# Reading a minibinder's interface with a DUF1836 protein

The target, a DUF1836 domain-containing protein from Eubacteriales: MILRIEDPMVPGTKLRKADVDNATGKEFLRKVFFVSDGVMLTQIREVSGIDGSTLQNWTQRGWVANAKLRKYNIDQVAHILIINMLRSCMQLDRIAFLVRYINGSVVDRSDDIIPDADLYDYICRTIEKLNHAEIADEGKLRAIIREVTADYEEKIEGATLRLHNALEIIVLAYCAAQIRRVSGELVDRLMQENPDVIDLA

The starting minibinder, 83 residues long: DERRREFRRLMSSIFRLMIKLFFAVHRNGSEEEREEVEALNREFEARLERADEKDERGELTDDDLEDLRRMERRLEELLREQR

The predicted pose of the binder on its target:
């Protein structure tokens, strides 16, 4: 059984869903990023909460492509938000594997199975349907993934299986991050209510 | 360094205010108000992009910073009118 905990934020961002009229996925990306020919670093930092030194480190490690003419396209933004979802609960070597498993090299996009903006959209739609499901377990998650990806057109043999595997992992990692957040908030509350416990050390 | 820090603060503040204003108007505004804010946001993003290009080339001036401060104040005023 997958434990469900509501996240007030748009996945991968520090923006509250209530503040963006509950927009998610590609609708969210389109509405928040107005510039038709690219997204500035400052816009990404403000939306995601990722600092510039962290993005620089990711670029140096090959996880994120360099900006072109100081701009990021929508697929690069989506890619960054997906990594941001994973980094709170997944070790670097596993993130590196997953990035390559989904779309191969960041430099060579010829083997990509899905644009990152479309991947982000599938992630957000899967999370939304899972949150509204009466039963949440691995079978239900897999059924929702099949439903959400029903319009996906497989151009490379095995691409649909790779997509489904990646979606399951990413959504499970998202759920784990929400559970960890809630448990931390509960500890924080107990610390505020019981300051004398710290003094016993 | 101090000018650079102020530039970064202004850029971040302006973008955050633009997001807040966009969604406030889309939640509570008329079709006309939504169109006006969308047009304003496109104008401001173009001005922010030009300022960012100047900063990269080391050509940012005190007048450019003051223009950004006026943009910030304008957005703050519009957001207060929505509340």
């Amino acid at each position: 059984m997958i434990l469900r905990i509501e996240d007030p934020m748009v996945p991968g961002t520090k923006l509250r869903k209530a503040d963006v009229d509950n927009a998610t996925g590609k609708e969210f990306l389109r509405k928040v990023f107005f510039v038709s020919d690219g997204v500035m670093l400052t816009q990404i930092r403000e939306v995601s909460g990722i600092d510039g030194s962290t993005l620089q480190n990711w670029t140096q490690r090959g996880w994120v492509a360099n900006a072109k003419l100081r701009k990021y396209n929508i697929d690069q933004v989506a890619h960054i938000l997906i990594i941001n979802m994973l980094r709170s609960c997944m070790q670097l070597d596993r993130i590196a594997f997953l990035v390559r498993y989904i779309n191969g090299s960041v430099v060579d996009r010829s083997d990509d199975i899905i644009p990152d903006a479309d991947l982000y959209d599938y992630i957000c739609r899967t999370i939304e349907k899972l949150n509204h499901a009466e039963i949440a377990d691995e079978g239900k998650l897999r059924a929702i993934i099949r439903e959400v990806t029903a319009d996906y057109e497989e151009k490379i043999e095995g691409a649909t299986l790779r997509l489904h595997n990646a979606l399951e992992i990413i959504v499970l990692a998202y759920c784990a991050a929400q559970i960890r957040r809630v448990s931390g908030e509960l500890v924080d509350r107990l610390m505020q209510e019981n300051p004398d416990v710290i003094d016993l050390a | 360094d101090e000018r650079r820090r102020e530039f970064r603060r202004l850029m971040s503040s302006i973008f955050r205010l633009m997001i807040k204003l966009f969604f406030a108007v889309h939640r509570n505004g008329s079709e006309e108000e939504r169109e006006e804010v969308e047009a304003l946001n496109r104008e401001f993003e173009a001005r922010l992009e030009r300022a960012d290009e100047k900063d990269e080339r080391g050509e940012l001036t005190d007048d450019d910073l003051e223009d950004l401060r006026r943009m910030e104040r304008r957005l703050e005023e519009l957001l207060r009118e929505q509340r």

The target's site mixes greasy residues, including Val20, Val32, Phe34 and Val35, with charged ones such as Glu46, Arg70 and Lys71. The binder meets it with two helices. All structures and binding effects here are computed, not measured, and could be mistaken.

## The polar contacts along both helices

Should S12A and E56K be made together, recognition of the target is predicted to deteriorate. Binder Ser12 had hydrogen-bonded to target Glu46, and binder Glu56 had paired with target Arg70. Alanine cannot make that bond and lysine would repel arginine, but the mutant has no reliable docking to check either idea against.

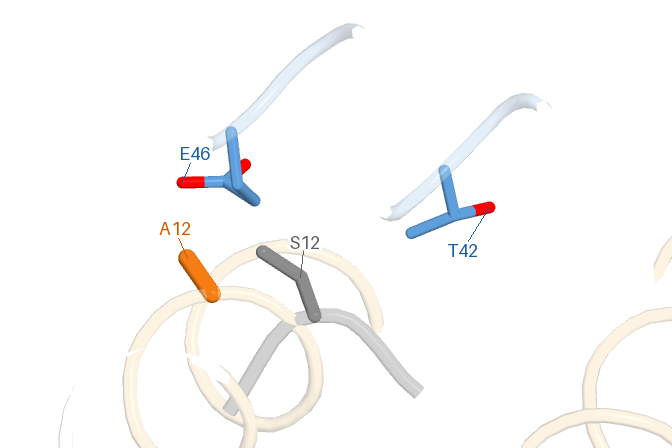
S12A near target Thr42 and Glu46, with the old side chain gray, the new one orange and target residues blue. In every panel, a dashed line is a polar contact in that particular model; a bond that most other predictions lack is treated as absent in the text.

The E43D mutant comes out at predicted affinity parity. Neither acid at this helix 2 position keeps contact with the target, so shortening it probably matters little.

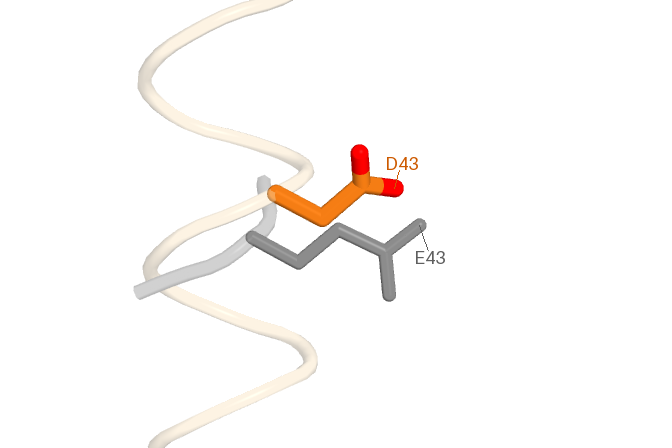
E43D, with no target residue near enough to draw.

Bottom line on S12T, R16A and E45R: poorer predicted binding. The mutant cannot be placed confidently. Alanine gives up binder Arg16's salt bridge to target Glu46, and reversing binder Glu45's charge may disturb its fit against target Val35, but the effects cannot be separated.

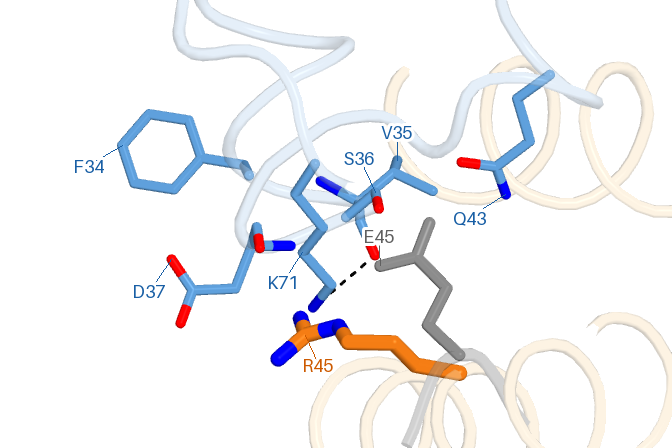
E45R among target Phe34, Val35, Asp37, Gln43 and Lys71.

Judged against the best design so far, S12T with N41G and D52Q confers diminished predicted binding. Again the docking is uncertain. Glycine removes the side chain that lay on target Phe34 and may loosen helix 2, while glutamine lacks the charge that paired binder Asp52 with target Arg70.

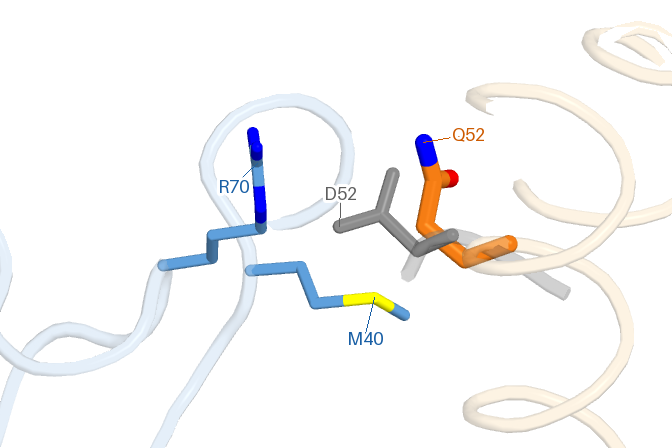
D52Q beside target Met40 and Arg70.

## Around target Phe34 and Glu46

Should R16I and N41L be combined, modelled recognition continues about unaltered. Binder Ile16 lies against target Leu15 and Glu46, giving up the salt bridge but also an awkward closeness to target Lys14's positive charge. Binder Leu41 only grazes target Val35. Gains and losses may cancel, and the starting design stays.

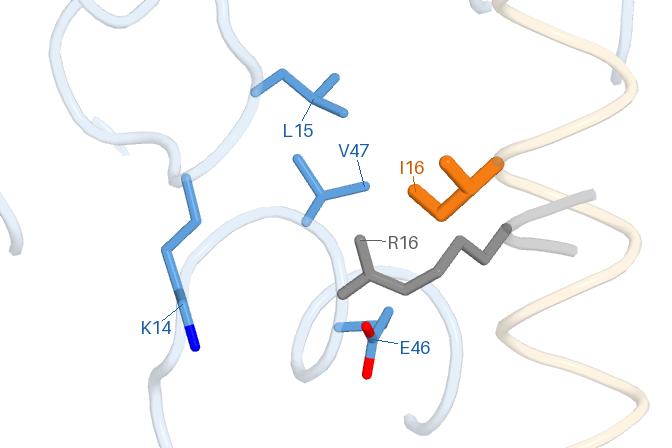
R16I near target Lys14, Leu15, Glu46 and Val47.

The mutant with N41L and R83Q shows a predicted affinity gain and becomes the best design so far. Binder Leu41 rests on target Phe34, as asparagine did, but offers the ring a hydrocarbon surface. Binder residue 83 makes no lasting contact, so leucine is the likelier cause, though it is not tested alone. The gain comes even though binder Ser12 loses its hydrogen bond.

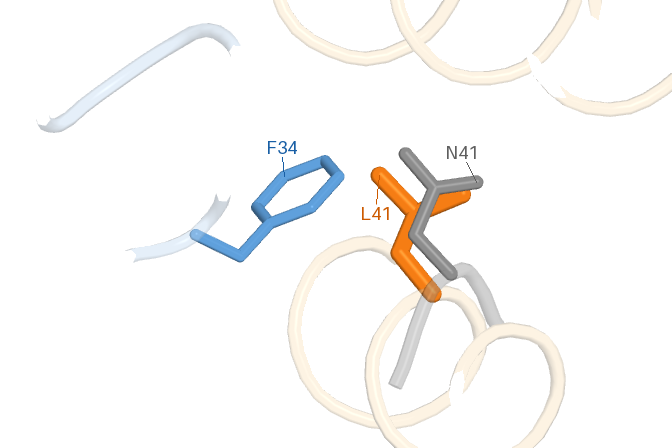
N41L next to target Phe34.

Bottom line on I19R: greatly improved predicted binding, and the edit is kept. Binder Ile19 leaned on target Val32. Arginine keeps that contact, adds target Leu15 and forms a salt bridge with target Glu46. Its long hydrocarbon stem and charged tip seem well suited to a greasy patch bordered by an acid.

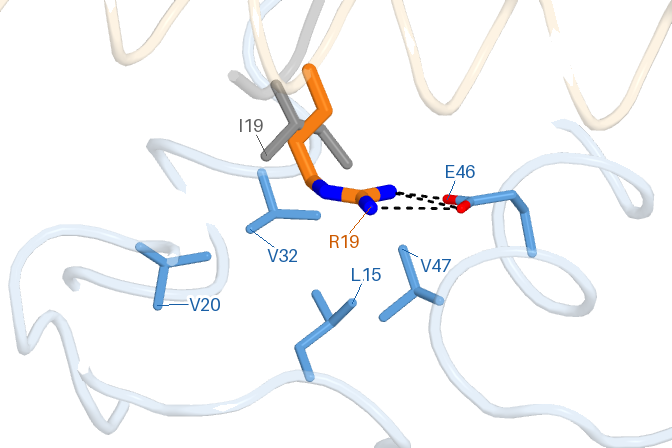
I19R among target Leu15, Val20, Val32, Glu46 and Val47.

Compared with the best design so far, S12T makes no real difference to predicted binding and is not kept. Binder Thr12 settles against target Glu46, which serine only brushed. This suggests the partner edits drove the earlier losses involving S12T, although the background has since changed.

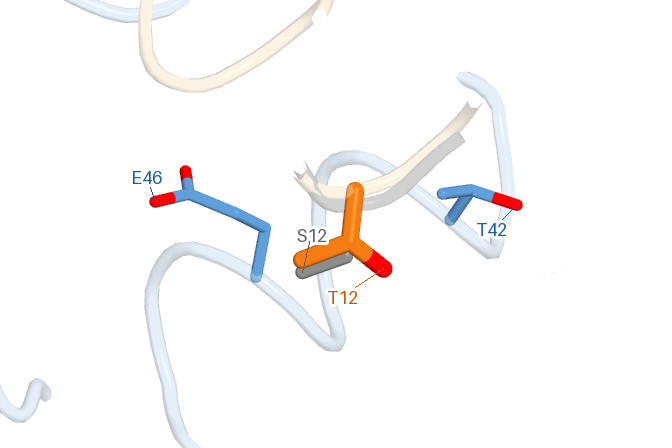
S12T beside target Thr42 and Glu46.

## The target's basic residues and hydrophobic patch

With H26E and E56D, recognition is expected to stay much the same, and neither is kept. Binder Glu26 gains a salt bridge to target Lys31, and binder Asp56 maintains the one to target Arg70. Exposed ion pairs compete with water, which may be why an extra one buys nothing.

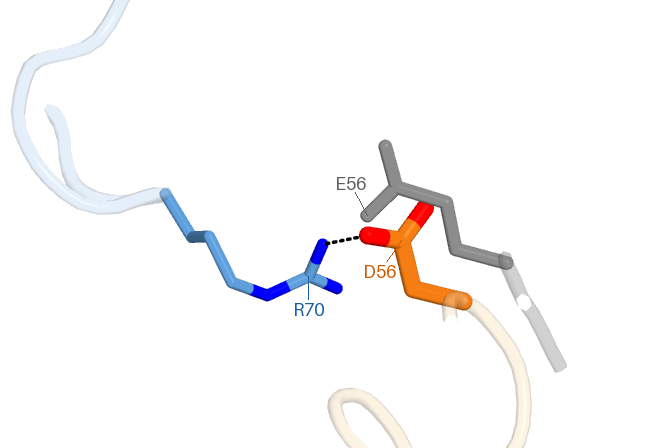
E56D beside target Arg70.

The F22M, L41F and E49Q mutant lands at predicted parity and is set aside. Binder Met22 and Phe41 both still cover target Phe34, though position 22 loses touch with target Lys31. Binder Gln49 replaces a salt bridge to target Lys71 with a hydrogen bond. Some variation in hydrophobic shape seems tolerable around Phe34.

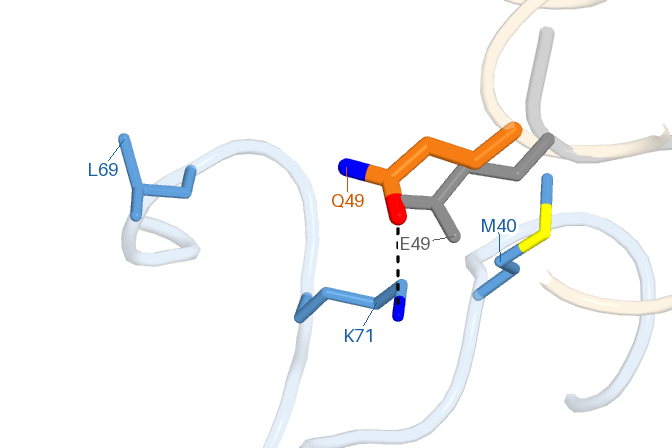
E49Q near target Met40, Leu69 and Lys71.

Bottom line on R8L, R19V and F22A: much poorer predicted binding. Binder Val19 loses the bridge to target Glu46 and the packing on target Leu15 and Val32. Binder Ala22 scarcely reaches target Lys31 and Phe34, and binder Leu8 only skims the target. Shrinking both 19 and 22 probably hollows out the interface.

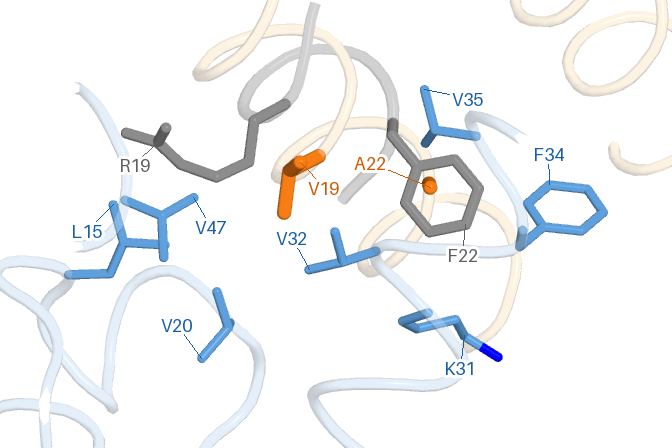
R19V and F22A near target Leu15, Val20, Lys31, Val32, Phe34 and Val35.

Judged against the best design so far, R8E with E32R and E38M confers improved predicted binding, and all three carry forward. Binder Met38 reaches target Phe34, where glutamate made no steady contact. Binder residues 8 and 32 stay clear of the target, so extra hydrophobic cover is the natural reading, although their charge reversals could contribute.

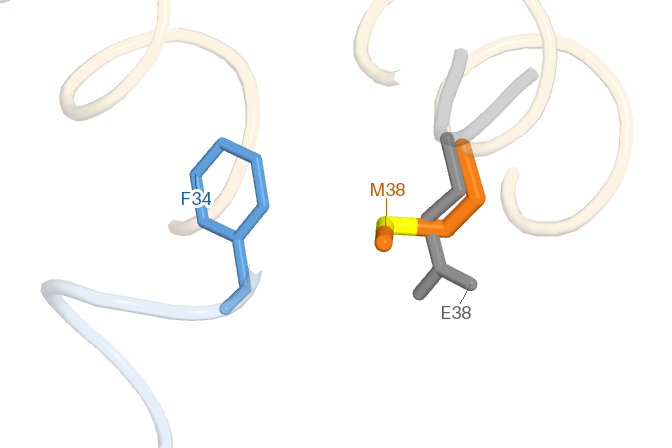
E38M next to target Phe34.

## Binder Phe23 and the helix 2 acids

Should F23Y and D52G be made, predicted recognition deteriorates sharply. Binder Phe23 sat against target Val20, Asp21, Lys31 and Val32, whereas tyrosine retains only Val20 and Lys31. Binder Gly52 abandons both target Met40 and the bridge to Arg70. Both helices lose contacts, so either edit could be responsible.

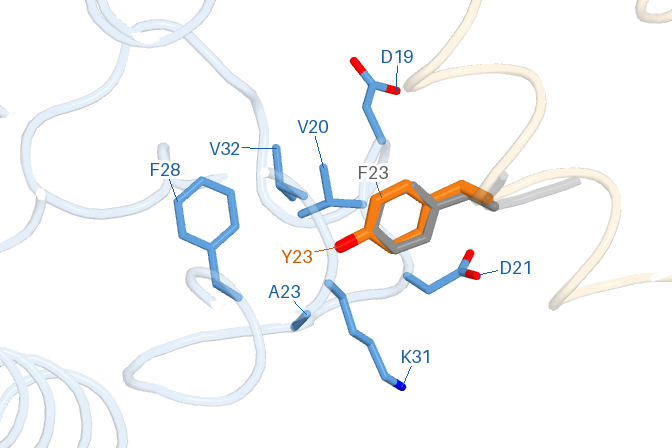
F23Y among target Val20, Asp21, Lys31 and Val32.

The F22D, F23Y and E56I mutant suffers a large predicted affinity loss. The binder shifts, and its Asp22 leaves target Lys31 and Phe34. Binder Tyr23 hydrogen-bonds to the backbone of target Ala18 but lets go of target Lys31 and Val32. Binder Ile56 touches target Arg70 without pairing with its charge. The new hydrogen bond apparently cannot repay these losses.

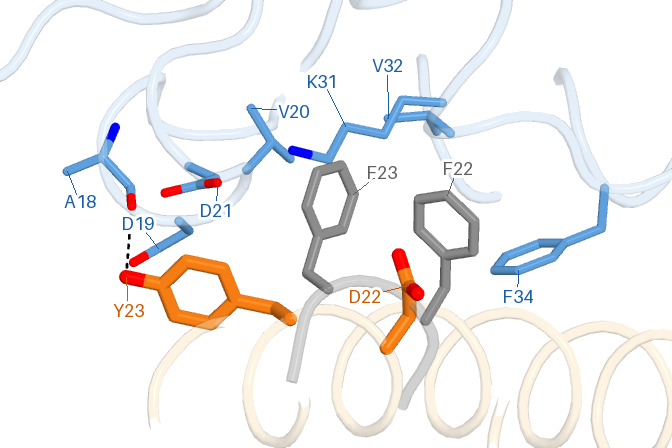
F23Y and F22D near target Ala18, Val20, Lys31, Val32 and Phe34.

Bottom line on M18E, F23E and R42N: far poorer predicted binding. No dependable docking emerges. Binder Met18 had rested on target Phe34 and binder Phe23 on the target's valines, while binder Arg42 merely brushed target Ser36. Putting acids against those nonpolar surfaces probably costs too much in lost hydration.

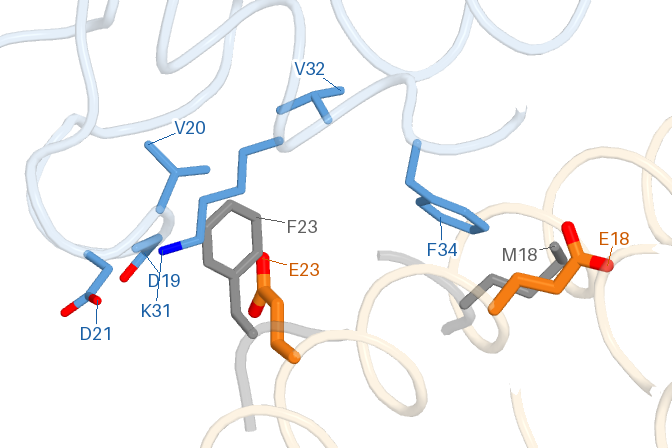
F23E and M18E near target Val20, Asp21, Val32 and Phe34.

Against the best design so far, S12N with L48Y and E49D confers improved predicted binding, and all three are kept. Binder Tyr48 spreads over target Met40, Thr42 and Gln43, where leucine hardly reached Met40. Binder Asp49 pairs with target Arg70 as well as Lys71, despite lying near target Asp37's like charge. Binder Asn12 rests on target Glu46. The helix 2 surface seems better filled, though no edit is isolated.

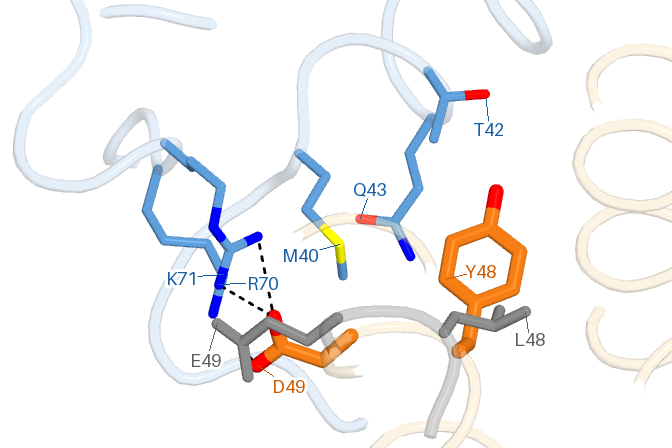
E49D and L48Y among target Met40, Thr42, Gln43, Arg70 and Lys71.

With M38E, D49E and D52E, recognition is predicted to deteriorate steeply. Binder Glu38 puts a charge against target Phe34. Binder Glu49 keeps target Lys71 but loses Arg70 and Met40, while binder Glu52 retains aspartate's contacts. Glutamate at 38 and 49 was tolerated in earlier designs, so the contacts only partly explain so large a drop.

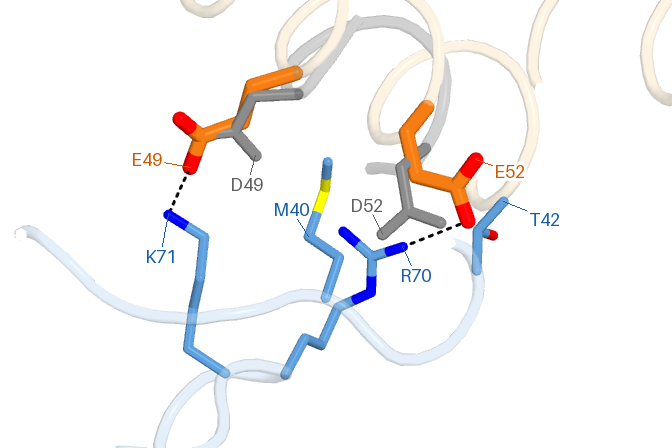
D49E and D52E near target Met40, Thr42, Arg70 and Lys71.

## The whole interface

The best design overall carries R8E, S12N, I19R, E32R, E38M, N41L, L48Y, E49D and R83Q. It is predicted to bind far better than the start, with a confidently modelled interface.

Its sequence is: DERRREFERLMNSIFRLMRKLFFAVHRNGSEREREEVMALLREFEARYDRADEKDERGELTDDDLEDLRRMERRLEELLREQQ

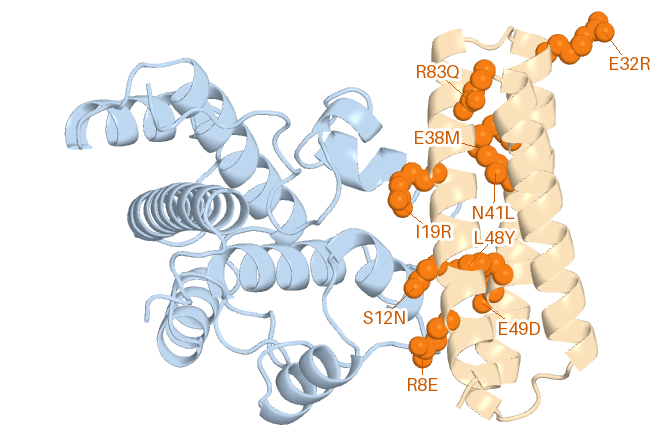
The final complex, with the target pale blue, the binder pale orange and changed side chains as orange spheres.

On helix 1, the predictions most clearly favor arginine at 19, lying across target Leu15 and Val32 and pairing with Glu46 alongside binder Arg16. Binder Phe15 packs nearby in every sense an incumbent, since no edit tests it. Position 23 fares best as phenylalanine, though it is never changed alone.

Around target Phe34, they favor sizeable hydrophobic side chains at binder positions 18, 22, 38 and 41. Further along helix 2, they favor tyrosine at 48 over target Met40, aspartates at 49 and 52, and an acid at 56, facing the basic patch of target Arg70 and Lys71.

The changes to avoid, mostly inferred from combined edits, are shrinking binder residues 19 and 22, placing acids on the target's hydrophobic patch, putting glycine in helix 2, and removing the negative charges that face target Arg70.